Mutational analysis of a minibinder against restriction endonuclease subunit S

The target was restriction endonuclease subunit S from Mycoplasmoides pneumoniae.

Target sequence: MGEIAQKVLVGGEKPADFSKKKNEVYKYPILSNNSKAEEFLVYSKTFRVEEKSITVSARGTIGVVFYRDFAYLPAVSLICFVPKEEFDIRFLFHALRAIKFKKQGSATGQLTVAQFKEYGIHVPSLKKQKEIAAILDPLYSFFTDLNEGLPAEIELRKKQLDYYQNFLFNWIQKQKELVEQASTN

Starting binder sequence: NKIIKKFINKKVKKKIQKNLKEMKKFLKIIEKIKVDSAEKKAEKDSLIKFGVKVIKGQADAVSDNKDKEDAIKIIKKFFKEEFIDQLTIFLISL

The predicted pose of the binder on its target:
């Protein structure tokens, strides 16, 4: 792992100056070991990682792997891996997902950067990396869409529908009030 | 609300069927991968069997359930990140 990395780091303490809403000042997600692919809770003015990277949870459910294609500020218990340019990051994402990360020998139950670096990946030629990623990326997207994306889209559609139902109900109530006012002169 | 639920269920069913169709295409691609040993062929055949089981489980969930939200819960039971991981290990080994 260390031989293929441009850098490997772990997040620091979450800054006191953050926002629960993304805006022009607080632009960068703060990611922790519990952060998912989307819908971030907190935002920072600053980032520590702007490169394409792979994050690995170091506590809780250890070894949860996400690909990140945005700038972010890592918080505690999140390992951030930025590969050297000669490697295909999509291939490495899939390869890292296939690793079974272990707690063995850790008194805190955390995966350390040192332990992470000890895990090995068989890295074929760049051409083969791209070929493997080309097979795996669409398949992963289809599985992820069925398991995560589709439920999230359904929830979004329910919220939109609830909004329009409330809007229509309020509009009907307003029309009833206007009719009543007209009949009283 | 029944109309709304029916609309959501129809969109969910259509999306799942599209994804299953694409997954079947990927199994055909995997089947065509040439291997140079009986061991690699056995690994490939086992992966194909696993993929077919995943597709059948998801298809049955869509077919057997009136409420597609319940079908999604059952589909999550048959969601197989393990299939992707095993396929990854196999592809690297070639």
């Amino acid at each position: 792992m260390g031989e293929i990395a441009q850098k490997v780091l772990v997040g620091g303490e979450k800054p006191a100056d953050f926002s629960k809403k993304k805006n022009e000042v607080y632009k960068y997600p703060i990611l922790s070991n519990n952060s998912k692919a989307e819908e971030f809770l907190v935002y920072s003015k600053t980032f520590r990682v702007e490169e394409k990277s792979i994050t690995v949870s170091a506590r809780g459910t250890i070894g949860v792997v996400f690909y990140r294609d945005f700038a972010y500020l890592p918080a505690v218990s999140l390992i951030c891996f930025v590969p050297k340019e000669e490697f295909d990051i999509r291939f490495l994402f899939h390869a890292l997902r296939a690793i079974k990360f272990k707690k063995q020998g850790s008194a805190t139950g955390q995966l350390t950067v040192a332990q992470f670096k000890e895990y090995g990946i068989h890295v074929p030629s760049l051409k083969k990396q791209k070929e493997i990623a080309a097979i795996l990326d669409p398949l992963y997207s289809f599985f992820t869409d069925l398991n995560e994306g589709l439920p999230a889209e359904i929830e979004l559609r329910k919220k939109q529908l609830d909004y329009y139902q409330n809007f229509l109900f309020n509009w009907i109530q307003k029309q009833k009030e206007l009719v009543e006012q007209a009949s009283t002169n | 609300n029944k109309i709304i639920k029916k609309f959501i269920n129809k969109k969910v069913k259509k999306k799942i069927q599209k994804n299953l169709k694409e997954m079947k295409k990927f199994l055909k691609i995997i089947e065509k991968i040439k291997v140079d040993s009986a061991e690699k062929k056995a690994e490939k055949d086992s992966l194909i069997k696993f993929g077919v089981k995943v597709i059948k489980g998801q298809a049955d969930a869509v077919s057997d359930n009136k409420d597609k939200e319940d079908a999604i819960k059952i589909i999550k039971k048959f969601f197989k990140e393990e299939f992707i991981d095993q396929l990854t290990i196999f592809l690297i080994s070639l």

All structures and binding outcomes described here were predicted by computer, and none was measured.

The first mutant combined Phe83→Lys and Ile92→Phe in the binder's fourth helix, where Phe83 had rested against target Leu139, and Ile92 against target Phe91 and His122. When these mutations were introduced, predicted binding declined sharply. No reliable complex emerged. A charge beside leucine or a bulky ring at position 92 could each have been responsible.

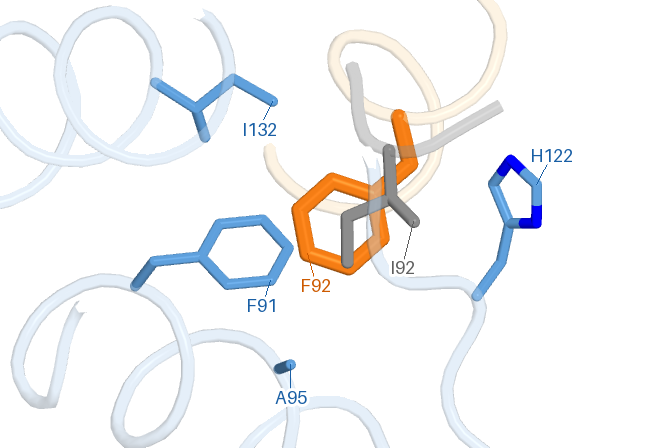
Ile92→Phe near target Phe91, Ala95, His122 and Ile132, with the old side chain gray, the new one orange and target residues blue. Dashes in these pictures mark polar contacts in a single prediction; the text goes by what most predictions agree on, which may be fewer bonds.

Lys10→Ile in the first helix and Lys68→Met in the third replaced lysines without steady target contacts. The pair was predicted to enhance affinity and became the parent sequence. Neither new residue engaged the target, although binder Lys11 gained a salt bridge to target Glu153. Any benefit was presumably indirect, perhaps through helix packing.

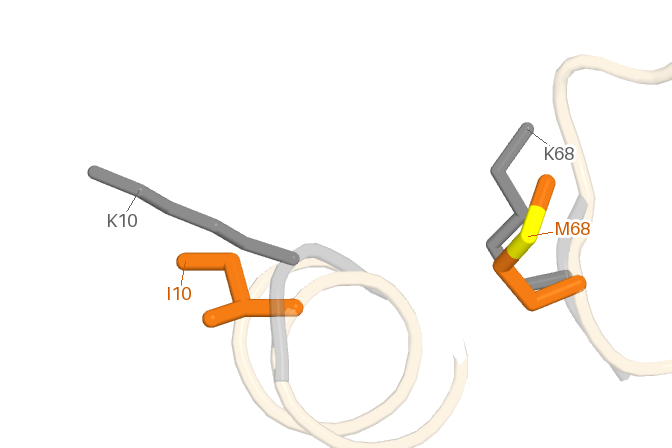
Lys68→Met and Lys10→Ile, with the old binder superposed on the new pose and no target residue close enough to draw.

Ile75→Met and Phe79→Gly altered a third-helix residue touching target Leu146 and a loop residue touching target Phe142, Phe143 and Leu146. Computed affinity was similar to that of the parent sequence, which was retained. Met75 still reached target Leu146, while Gly79 made no steady contact. The ring thus appeared dispensable here, possibly because binder Met23 now met target Phe143.

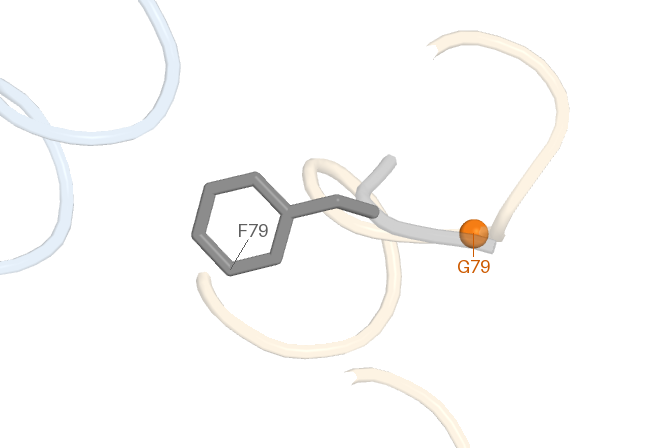
Phe79→Gly, with the old binder superposed on the new pose and no target residue close enough to draw.

Lys11→Asn and Glu81→Gln neutralized the salt-bridge partners of target Glu153 and Arg97, respectively; Glu81, in the fourth helix, also touched target Phe143. Predicted binding held steady, and neither mutation was kept. Asn11 lost contact, whereas Gln81 remained against both target residues. Both bridges disappeared, suggesting that neither was essential.

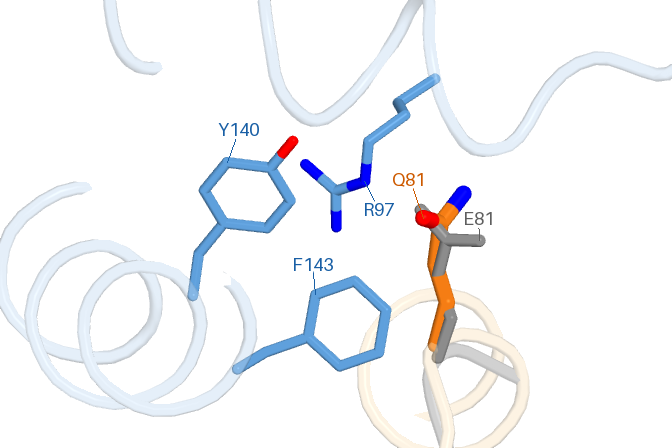
Glu81→Gln beside target Arg97, Tyr140 and Phe143.

Ile16→Leu, in the first helix, and Ile89→Gln, in the fourth, replaced residues adjoining target Phe142 and Ala98, respectively. The mutant was affinity-neutral in the model and was set aside. Leu16 only grazed target Phe142, Leu146 and Leu150. Gln89 stayed against target Ala98, so this position seemed able to accept a polar group.

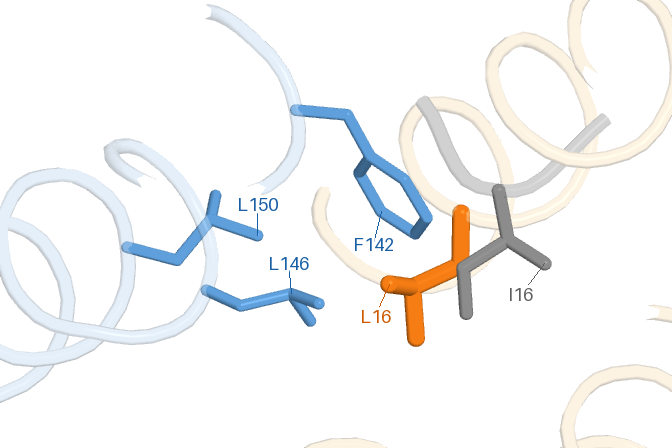
Ile16→Leu near target Phe142, Leu146 and Leu150.

Ile72→Ser and Leu87→Phe changed a third-helix contact with target Leu146 and Leu150 and a fourth-helix contact with target Leu136. Predicted affinity was lower than that of the parent sequence. Ser72 scarcely reached target Leu150 and Ile154, while Phe87 spread over target Ile135, Leu136 and Leu139. Lost hydrophobic cover at position 72 may have outweighed the broader contact, or the ring may have fitted poorly.

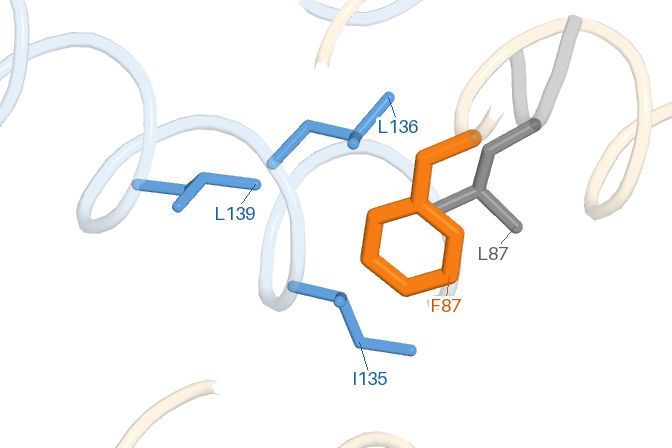
Leu87→Phe against target Ile135, Leu136 and Leu139.

Glu81→Phe replaced the partner of target Arg97, and Leu91→His a fourth-helix residue nestled among target Ile132, Ile135 and Leu136. With both introduced, predicted binding fell steeply. The model found no dependable arrangement. A polar imidazole would suit that aliphatic patch badly, though the bulk of Phe81 could also have interfered.

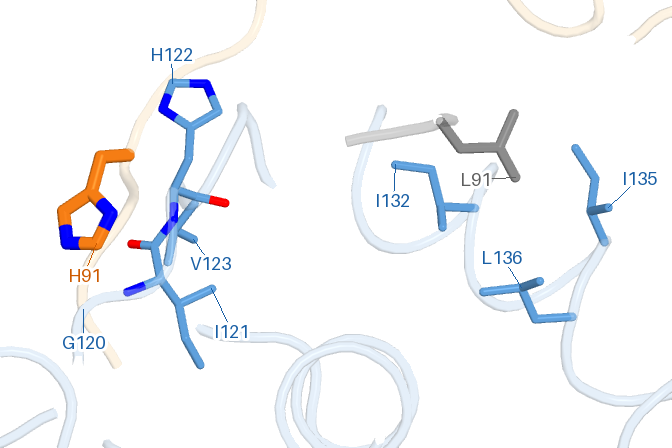
Leu91→His superposed on the parent's pose, near target His122, Ile132, Ile135 and Leu136.

Leu91→His was next paired with Ile89→Val, which shortened the residue lying against target Ala98. This combination was predicted to reduce affinity greatly. Again, no credible complex formed. Because valine was a conservative replacement and both mutants shared His91, the histidine was the likelier cause, although it was never tested alone.

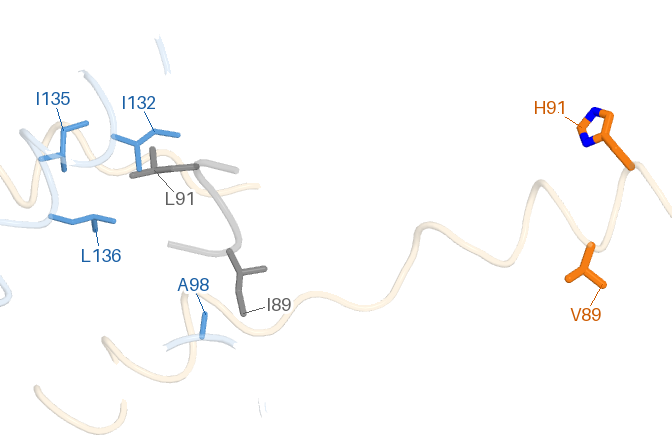
Leu91→His and Ile89→Val superposed on the parent's pose, near target Ala98, Ile132, Ile135 and Leu136.

Glu22→Ile replaced a first-helix residue touching target Pro138, and Lys80→Leu a loop residue that only brushed target Phe143. Computed affinity was lower than the parent's. Ile22 made no steady contact, and Leu80 settled against target Phe142 and Phe143. Binder Ile72 and Lys76 lost target Leu146, suggesting that the new loop contact came at the expense of neighboring ones.

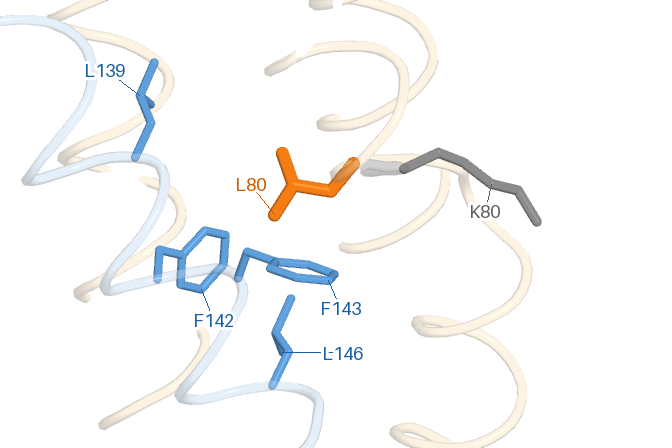
Lys80→Leu near target Leu139, Phe142, Phe143 and Leu146.

Lys15→Val and Leu87→Asn affected a first-helix lysine, which bridged to target Asp145 and touched target Leu150, and the leucine against target Leu136. When both entered the parent sequence, predicted binding dropped markedly. No binding mode could be assigned with confidence. An amide on a hydrophobic surface was a plausible cause, as was the short reach of valine.

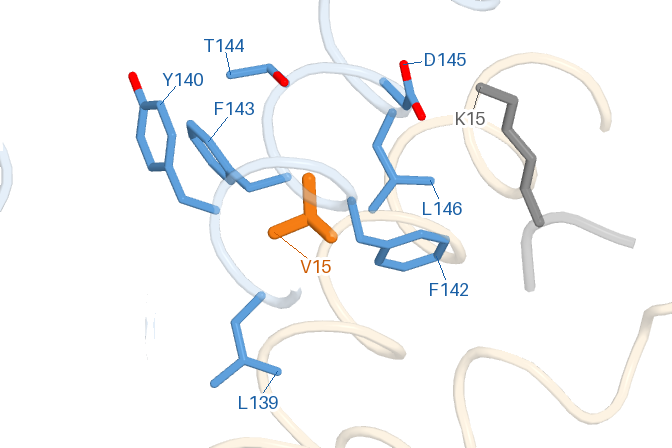
Lys15→Val superposed on the parent's pose, near target Phe142, Asp145 and Leu146.

Ile72→Lys and Phe79→Glu placed charges at residues that had together covered target Phe142, Phe143, Leu146 and Leu150. The mutant was strongly affinity-reducing in the prediction. The binder shifted, leaving Lys72 against target Ile154 and Glu79 just within reach of target Asn147. Since glycine had been tolerated at position 79, the probable explanation was charge on this nonpolar face, the loss of Ile72, or both.

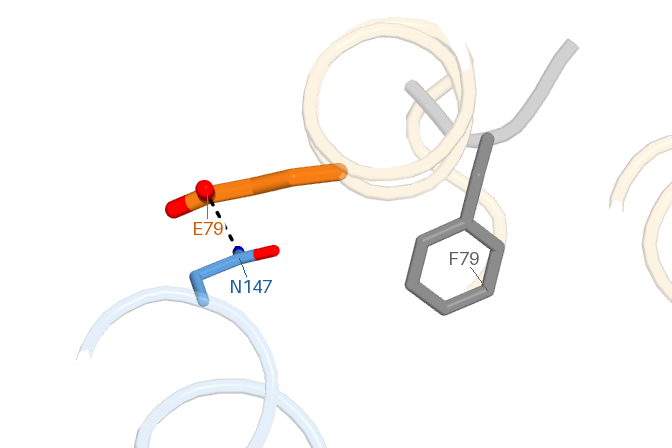
Phe79→Glu near target Asn147, with the old binder superposed on the new pose.

Lys2→Met and Lys11→Ile removed two first-helix lysines, the former without steady target contact and the latter bridged to target Glu153. Predicted affinity was higher, and this mutant became the parent sequence. Met2 made no steady contact, and Ile11 only skimmed target Leu150 and Glu153. These contacts did not explain the gain, but supported the view that the bridge was expendable.

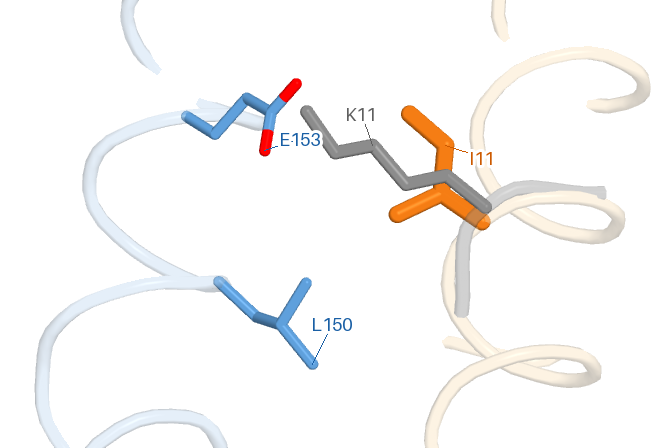
Lys11→Ile near target Leu150 and Glu153.

Lys80→Ile and Ile89→Leu altered the loop residue brushing target Phe143 and the helical residue beside target Ala98. On their introduction, predicted binding declined. Ile80 pressed against target Phe143 and Leu89 kept its contact, but binder Lys76 lost target Leu146 and binder Phe79 lost target Phe142. As with leucine, a hydrophobic residue at position 80 may have unsettled its neighbors.

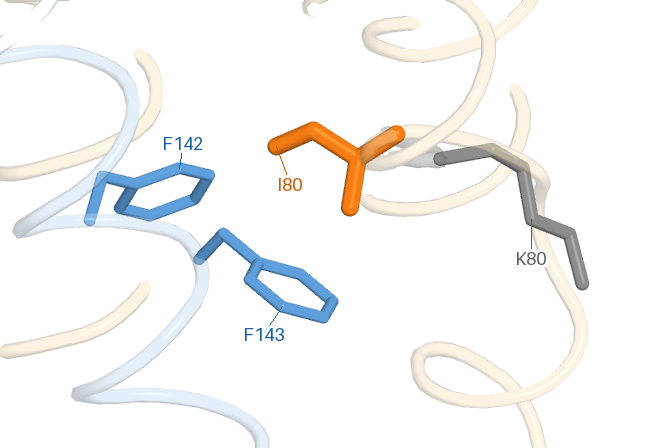
Lys80→Ile near target Phe142 and Phe143.

Lys77→Pro changed a third-helix residue without steady target contact, and Glu81→Asp shortened the residue touching target Arg97 and Phe143. The model classed the pair as affinity-reducing. Asp81 kept the salt bridge but lost target Phe143, and Pro77 made no steady contact. Binder Ile75 and Lys76 both lost target Leu146, consistent with proline distorting the helix, although the shorter acid may have contributed.

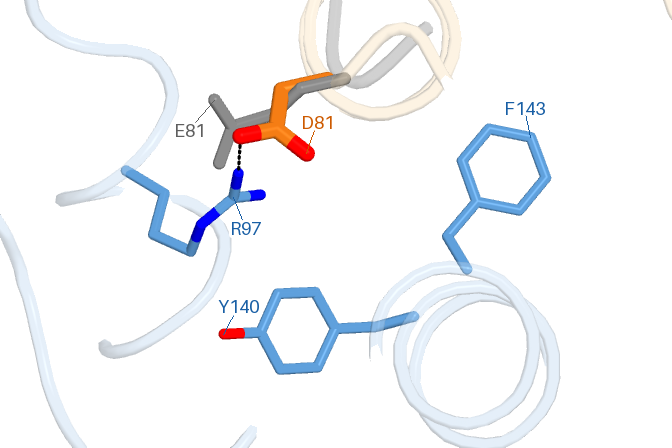
Glu81→Asp near target Arg97, Tyr140 and Phe143.

Ile4→Glu and Lys15→Phe replaced first-helix residues touching, respectively, target Leu161 and target Asp145 and Leu150. Computed affinity was similar to that of the parent sequence, which stayed unchanged. Glu4 lay against target Lys158 and Leu161, while Phe15 covered target Phe142, Asp145, Leu146 and Leu150. This wider contact may have offset the lost salt bridge to target Asp145.

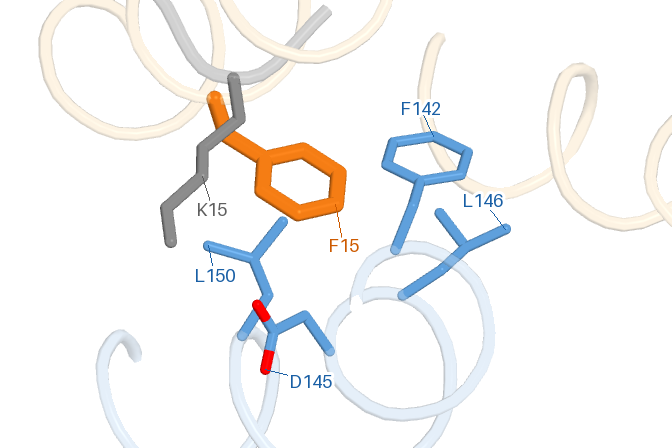
Lys15→Phe against target Phe142, Asp145, Leu146 and Leu150.

The best design carried Lys2→Met, Lys10→Ile, Lys11→Ile and Lys68→Met. It was predicted to bind far better than the starting design, through a confidently modelled interface.

Final binder sequence: NMIIKKFINIIVKKKIQKNLKEMKKFLKIIEKIKVDSAEKKAEKDSLIKFGVKVIKGQADAVSDNKDMEDAIKIIKKFFKEEFIDQLTIFLISL

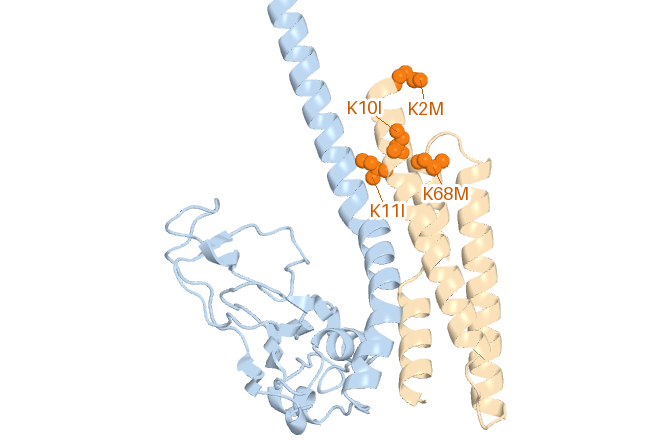
The final complex, with the target pale blue, the binder pale orange and side chains differing from the start shown as orange spheres.

Overall, the predictions favored nonpolar cover of the target's hydrophobic helical surface, although paired mutations left individual contributions uncertain. In the binder's fourth helix, this meant aliphatic Leu87 and Leu91 against the target patch of Ile132, Ile135 and Leu136, with Ile84 on target Leu139, Tyr140 and Phe143, and Ile92 beside target Phe91 and His122. Binder Ile72 on target Leu150 also appeared to need a hydrophobic side chain. Binder position 15 accepted lysine or phenylalanine, position 81 glutamate or glutamine, and position 89 isoleucine or glutamine, so reach seemed to matter more than charge at the first two. Both predicted gains came from replacing lysines with nonpolar residues that made little or no target contact. The predictions argued against polar or charged residues at binder positions 72, 83, 87 and 91, an acid at 79, branched hydrophobic residues at 80, and proline in the third helix.